Client: The target is an EAL domain-containing protein from Vibrio cholerae: MLIGTCGSNIPLQEKLDNIIPFYQPIVDKCNRVKGYEVLARRREGSSYLGINFSTMTPKEILSIDITMLRKILIDLPFLGELGINILSINLSPELDCPIYQELLLQVLLESKRYCIENWLEVLEFANIDESQKKILNKMIDFGARIACDDFGTLTCNFQRVLDFPYQIIKLDRSLLLKASDDIHAMQMLSGLVEYLQNLNIQTVCEGVESDTHRQIANQLMSEYQQGYIYGMPSLLASVNKPSLI

The starting binder is: PPPPPPSFDDDDSDDDIIEEALELRMDWYNGNGDDDDDDFDIEAYYEVFDYAFDRGVLPRVHRLVHELRLAS

Predicted structure:
Amino acid sequence: MLIGTCGSNIPLQEKLDNIIPFYQPIVDKCNRVKGYEVLARRREGSSYLGINFSTMTPKEILSIDITMLRKILIDLPFLGELGINILSINLSPELDCPIYQELLLQVLLESKRYCIENWLEVLEFANIDESQKKILNKMIDFGARIACDDFGTLTCNFQRVLDFPYQIIKLDRSLLLKASDDIHAMQMLSGLVEYLQNLNIQTVCEGVESDTHRQIANQLMSEYQQGYIYGMPSLLASVNKPSLI
Amino acid sequence: PPPPPPSFDDDDSDDDIIEEALELRMDWYNGNGDDDDDDFDIEAYYEVFDYAFDRGVLPRVHRLVHELRLAS
């Protein structure tokens, strides 16, 4: 049975054949792949291109995000067979759509069957109103963890972290780059990670592209890392062929 | 635009959809990633599985794939 009346007969063009999920590894402190972040790519000819959401209408964004949830549901058993425990999903800004919410709940429930924890990534600067907070709290009740994405791209965002119950903070690559060149930036970042850990908030170091960045992330004691040193986003079929250096 | 994906047509049996989806999934396990002669068509894969999703049989397909893997 199709999901709800909002888009219950969503036009077939909202099943976007050229929108393909790509998977980027998330590793733990031992450099073991613990999961993936799923990223939308647009197939154009023989290439897969990143999507520039800033040029799109809300309806176009929603169509992509619904397509992604459907294809994630298709991919979940394969992901489960890989033995990973984390699947991170970029949350749609069109969160109020009932069709999107129902698909997302299906993903959460199906992920539990494969022992996969879902992270729902929200941009640091996203404006989350009270109705959206209620939706996110419902998703938490169904087993999701809410992640703040791109933390550190603006100053003075600490209060926003305290105002919403994020369980994951993804540290933007710019913070790692600064810490690699500046001992005071390293000291500040170490203090931040320790503070978050004392609040039971885990951190992910993004943009780990070199062994130097990996050493910085290890010194910070972040629980997870992500970056091209561990693998670029790739098709699910390519996941068993890691591009480790 | 390309023709629409298979619709909920009374002429299609769920068993036919399940069989096609199983074949594509098992082809992935048995031959995906080989040389040039073993091309995997990702678009055809998602098209069939999207159809299975629309028919409400995706959980059944996934369960059968799992059982076949355990039997091997």

Consultant: All structures and outcomes here are computed predictions, not experimental measurements.

Client: Does F53L favour binding or disfavour it?

Consultant: The prediction favours it, making this the current lead. In binder helix 2, Phe53 touches the target's Arg70, Leu73 and Leu103, while Leu53 keeps only Leu73. The binder shifts, and its Ile42 and Phe49 gain contacts, so the smaller side chain may let the helix settle better.

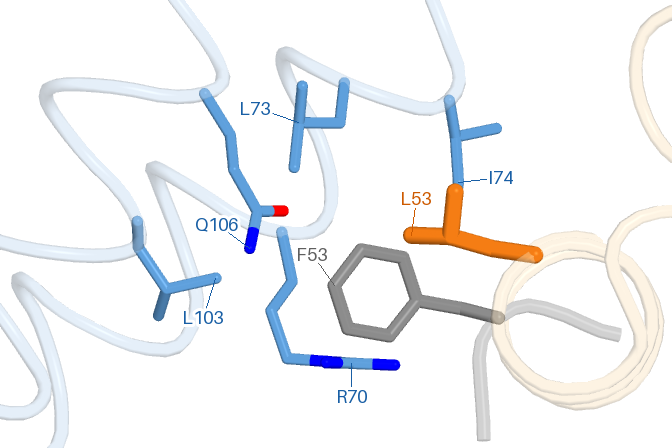
F53L near target Arg70, Leu73 and Leu103, with the old side chain gray, the new orange and the target's residues blue. In every panel, a dashed line is a polar contact in that particular model; the description keeps to bonds found in a majority of the models.

Client: If we make D50W/D54A, do we lose affinity?

Consultant: Yes, predicted affinity falls sharply, and no reliable pose emerges. In the lead, both helix 2 aspartates form salt bridges with the target's Arg70, and Asp50 also with Lys15. Removing both charges probably leaves this basic patch unpartnered, though tryptophan's bulk could matter too.

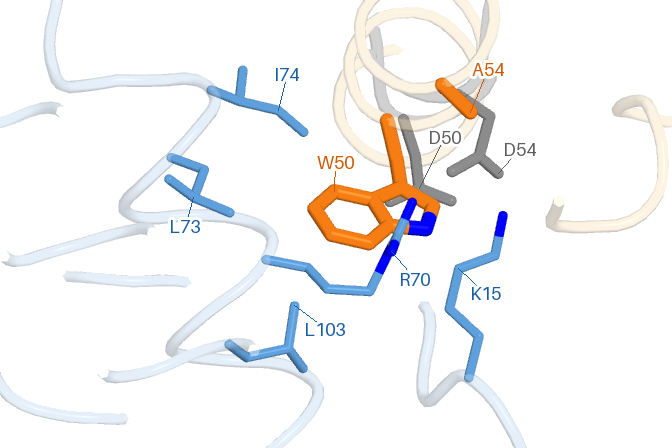
D50W/D54A laid onto the earlier pose, near target Lys15 and Arg70.

Client: I'm curious whether E43R holds the target more firmly than the current lead does.

Consultant: No, less firmly, as modelled. Glu43, in helix 2, lies against the target's Asp17, Asn18 and Arg43. The new arginine hydrogen-bonds to target Asn18 but brings a positive charge close to the target's own Arg43, and that repulsion may outweigh the bond.

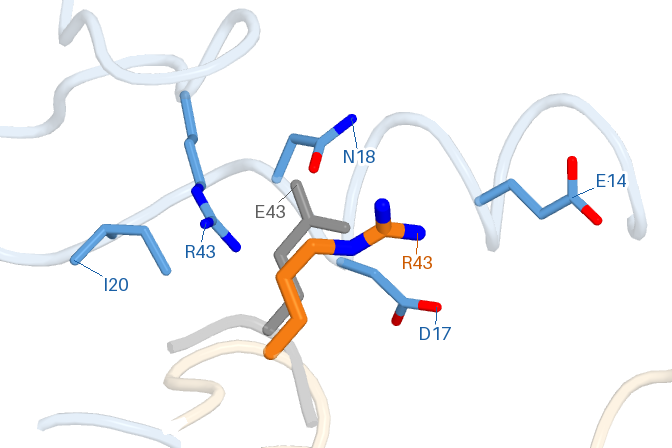
E43R near target Asp17, Asn18 and Arg43.

Client: How does E43W look for binding?

Consultant: Unremarkable, with predicted binding about unchanged, so Glu43 stays. Tryptophan spreads over the target's Asn18, Ile19, Ile20 and Arg43 and hydrogen-bonds to its Tyr48. However, the binder shifts and its Ile42 loses contacts, perhaps cancelling the gain.

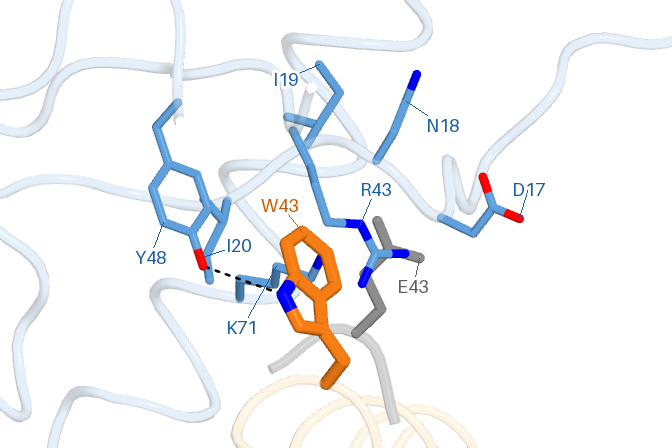
E43W near target Ile20, Arg43 and Tyr48.

Client: True or false: Y46W would cost the binder some of its binding.

Consultant: True; much of the predicted binding is lost, with no dependable pose. Tyr46, in helix 2, nestles among the target's Ile20, Pro21, Lys71 and Ile74 and hydrogen-bonds to its Asp75. Tryptophan lacks the hydroxyl and is probably too broad for this site.

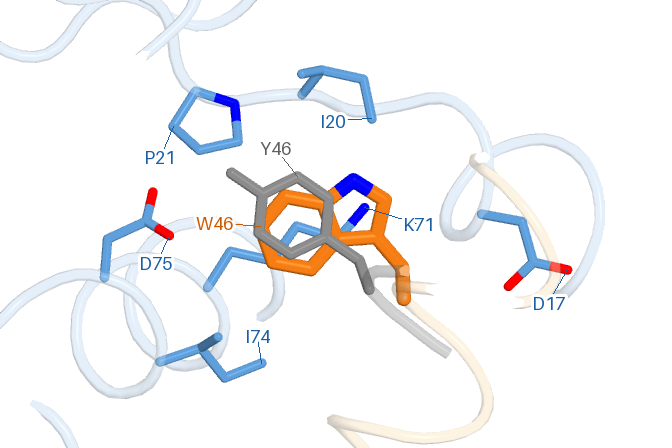
Y46W near target Ile20, Pro21, Lys71, Ile74 and Asp75.

Client: Does F49T favour binding or disfavour it?

Consultant: The prediction disfavours it. Phe49, in helix 2, touches the target's Ile74 and Phe78, whereas threonine reaches only Ile74. The lost aromatic contact may matter in this pose, as may threonine's poor suitability for helices.

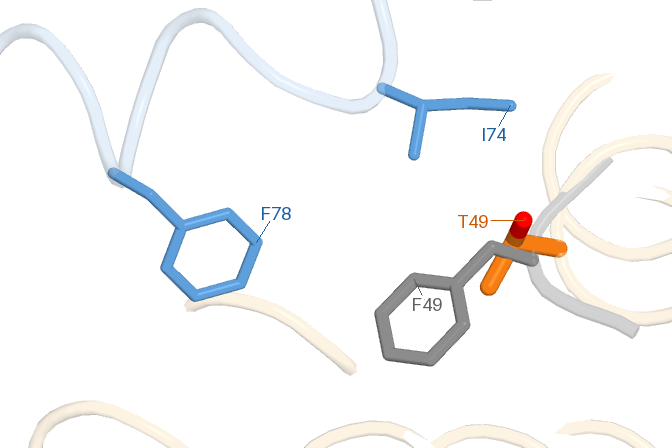
F49T near target Ile74 and Phe78.

Client: If we make R25H/Y46G, do we lose affinity?

Consultant: Yes, predicted affinity drops steeply, and the complex cannot be placed with confidence. In the lead, Arg25 of helix 1 leans on the target's Phe78. Glycine at 46 removes both the ring and its bond to target Asp75, a likely cause, although the swaps are not separated.

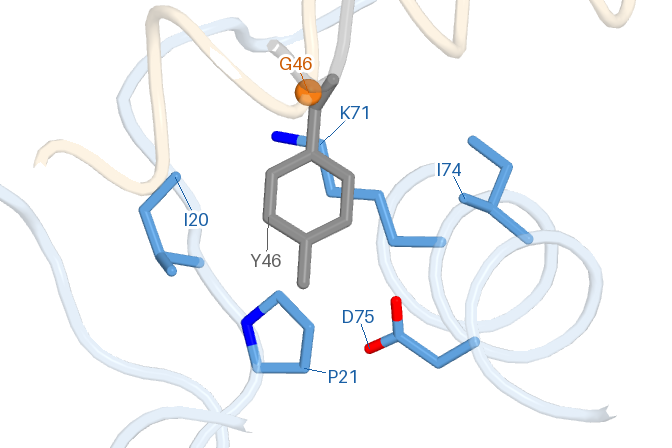
Y46G laid onto the earlier pose, near target Ile20, Ile74 and Asp75.

Client: I'd appreciate your insight: does E43D hold the target more firmly than the current lead?

Consultant: No, less firmly, by prediction. Aspartate forms a salt bridge with the target's Arg43 but gives up glutamate's contacts with Asp17 and Asn18. The binder moves, and its Ile42 leaves target Ile20, Arg43 and Leu235. Charge alone seems insufficient; reach may count too.

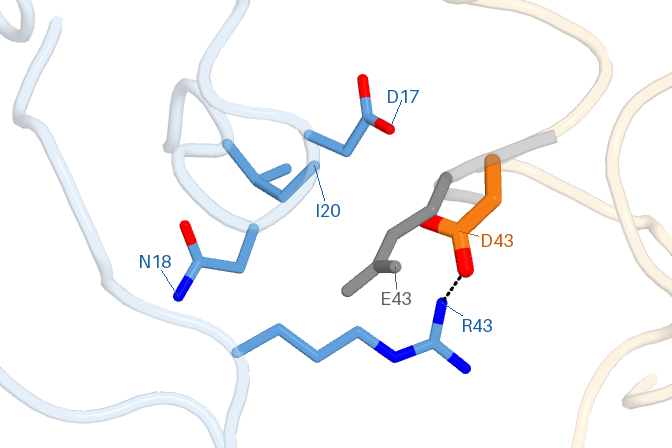
E43D near target Asp17, Asn18 and Arg43.

Client: How does W28L/Y29H look for binding?

Consultant: Promising: predicted binding improves, and both swaps enter the current lead. In helix 1, Leu28 keeps tryptophan's contacts with the target's Leu236 and Ala237 and adds Phe78. His29 rests against target Phe78 and Glu81, which tyrosine only grazed. The smaller pair may allow a closer fit, though neither earns the credit alone.

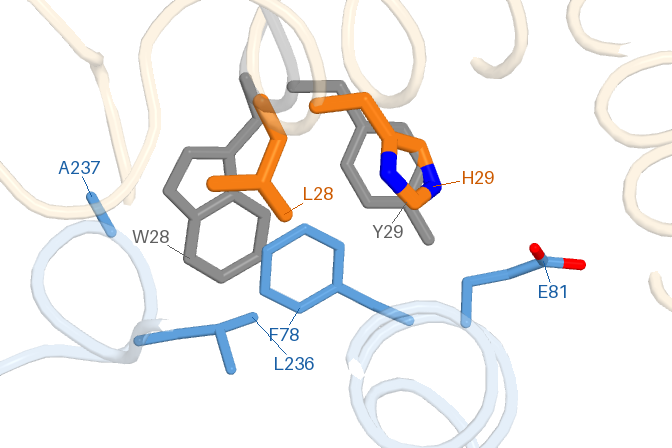
W28L/Y29H near target Phe78, Glu81, Leu236 and Ala237, with the old binder laid onto the new pose.

Client: True or false: D54E/L58V would cost the binder some binding.

Consultant: True, predicted binding weakens. Asp54 pairs with the target's Lys15 and Arg70, but Glu54 makes no lasting contact despite having the same charge, suggesting that length matters. In helix 3, Val58 also loses leucine's faint touch on target Leu73 and Ile74.

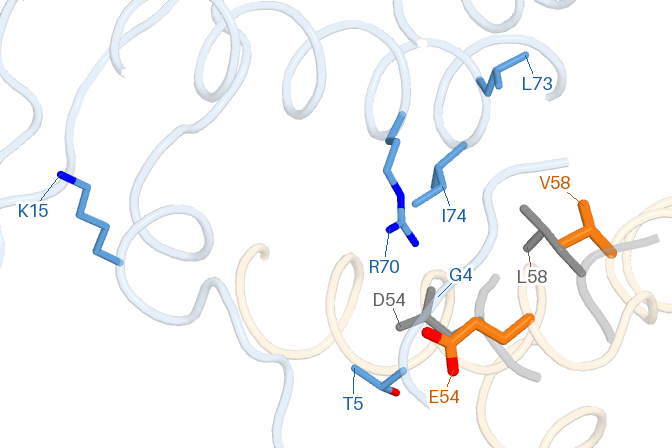
D54E/L58V near target Lys15, Arg70, Leu73 and Ile74.

Client: Does F40I/H62Y favour binding or disfavour it?

Consultant: The prediction strongly disfavours it. In the binder's loop, Ile40 only brushes target Ala237, where phenylalanine sat snugly. In helix 3, Tyr62 keeps histidine's contact with target Pro77 and hydrogen-bonds to the Ile74 backbone. The binder shifts, and its Arg25, Leu28 and His29 each lose an interaction, so the new bond may come at helix 1's expense.

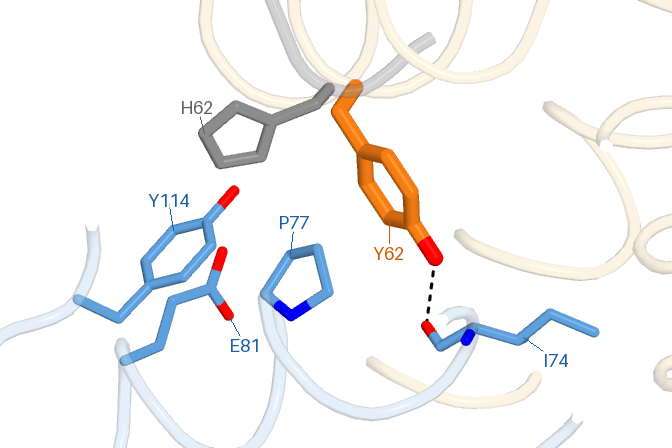
H62Y near target Ile74, Pro77 and Glu81.

Client: If we make D34F/Y45N, do we lose affinity?

Consultant: Yes, predicted affinity falls a long way, leaving no trustworthy pose. Asp34, in the binder's loop, has no stable target contact, while Tyr45 in helix 2 touches the target's Ile74 and Leu236. Small, polar asparagine probably covers them poorly, though Phe34 could also disturb the loop.

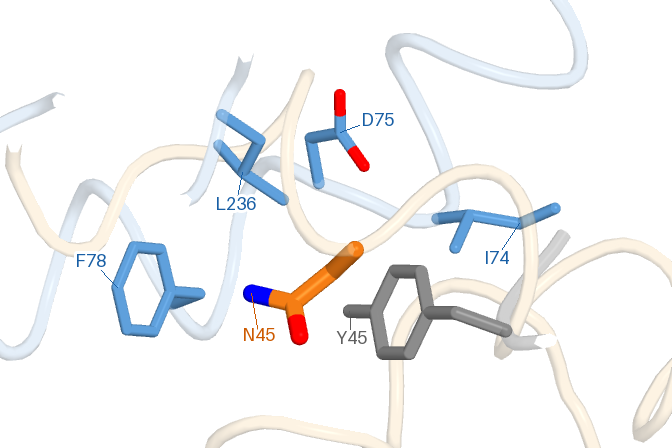
Y45N laid onto the earlier pose, near target Ile74 and Leu236.

Client: I wonder whether L28E/H66R holds the target more firmly than the current lead.

Consultant: No, far less firmly, as computed. Glu28 loses leucine's contacts with the target's Phe78, Leu236 and Ala237, a greasy surface ill suited to a charge. In helix 3, Arg66 forms a salt bridge with target Glu81, which histidine scarcely reached, but this apparently cannot compensate.

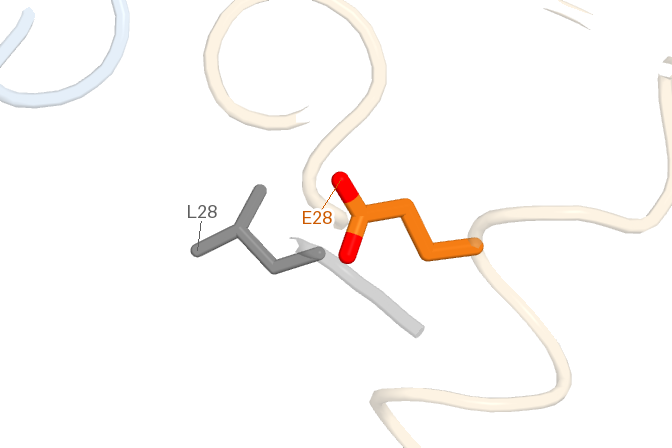
L28E with the old binder laid onto the new pose, and no target residue close enough to draw.

Client: How does N32Y/D37A look for binding?

Consultant: Promising: modelled binding improves, and the pair joins the current lead. In the binder's loop, Asn32 touches only the target's Phe78. Tyr32 adds Leu82, Val239 and Lys241, hydrogen-bonding to the backbone of the last two. Ala37, like aspartate, just skims target Ala237 and Ser238. The contacts point to tyrosine, but no variant isolates it.

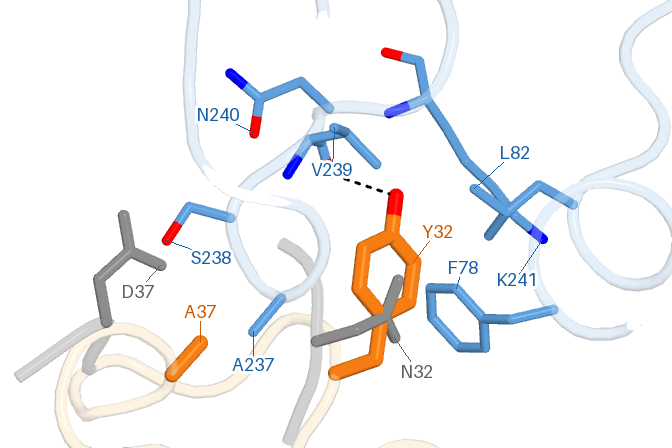
N32Y/D37A near target Phe78, Leu82, Ser238, Val239 and Lys241.

Client: True or false: L28V/D54Y would cost the binder some binding.

Consultant: True, and the predicted loss is large. The shorter Val28 keeps the target's Ala237 but loses Phe78, while Tyr54 forfeits the salt bridges to target Lys15 and Arg70. The binder shifts, and its Tyr32 leaves target Phe78 and Leu82. Either swap could be responsible.

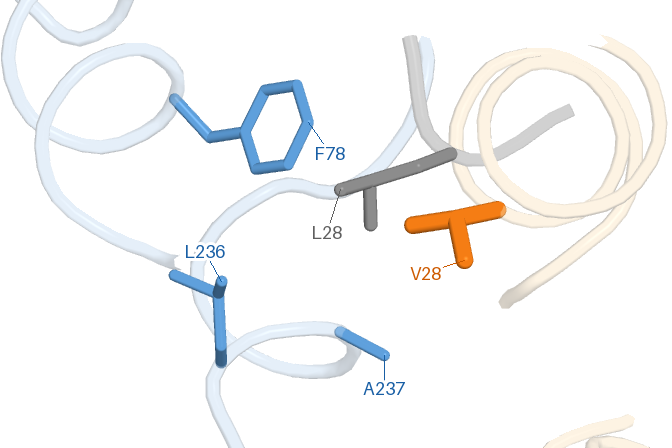
L28V near target Phe78, Leu236 and Ala237.

Client: Does F49N favour binding or disfavour it?

Consultant: Neither, the prediction suggests, so Phe49 stays. In this lead, phenylalanine touches only the target's Ile74, and asparagine does likewise. Threonine was tried when the ring also reached target Phe78, which may explain the different result.

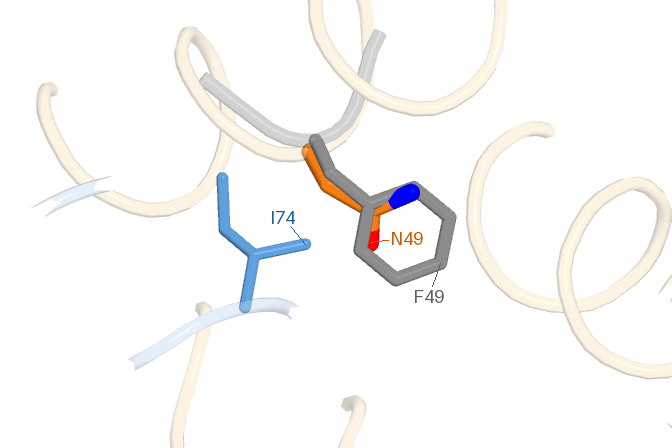
F49N beside target Ile74.

Client: If we make G31A, do we lose affinity?

Consultant: No, predicted affinity is about the same, and Gly31 stays. Neither residue makes a persistent target contact from this helix 1 position, so the added methyl probably has little to offer.

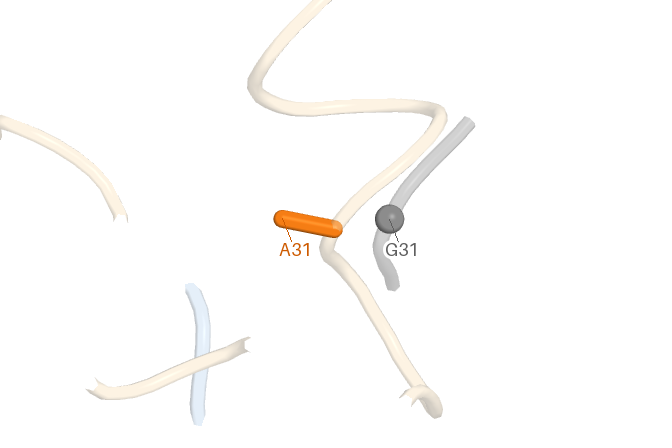
G31A, with no target residue close enough to draw.

Client: Which design comes out best?

Consultant: The one carrying W28L/Y29H/N32Y/D37A/F53L, predicted to bind far better than the start, with a confidently modelled interface: PPPPPPSFDDDDSDDDIIEEALELRMDLHNGYGDDDADDFDIEAYYEVFDYALDRGVLPRVHRLVHELRLAS

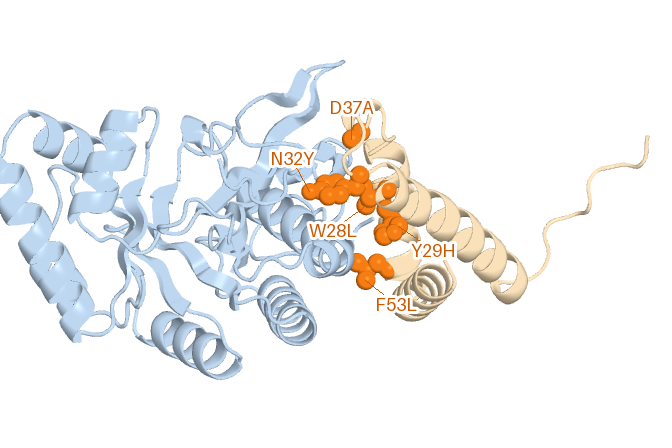
The final complex, with the target pale blue, the binder pale orange and side chains changed from the start as orange spheres.

Client: What does this target want from a binder?

Consultant: The predictions favour covering the target's Ile74 and Phe78, with matched charges around them. On the binder, they favour Tyr46 reaching target Asp75, Tyr45 over target Ile74 and Leu236, and Asp50 and Asp54 facing target Lys15 and Arg70. Leucine suits 53 better than phenylalanine.

Around target Phe78 and Glu81, they favour binder Leu28 with His29, and a Tyr32 that reaches the target's Val239 and Lys241 backbone. Apart from those at 46 and 53, these preferences rest on contacts and combined swaps.

Binder position 43 accepts glutamate or tryptophan, 49 tolerates asparagine in the final setting, and 31 tolerates alanine. The predictions discourage tryptophan at 46, arginine or aspartate at 43, and threonine at 49. They also count against combinations that replace Tyr45, Tyr46 or Asp54, shorten or charge Leu28, or pair Ile40 with Tyr62.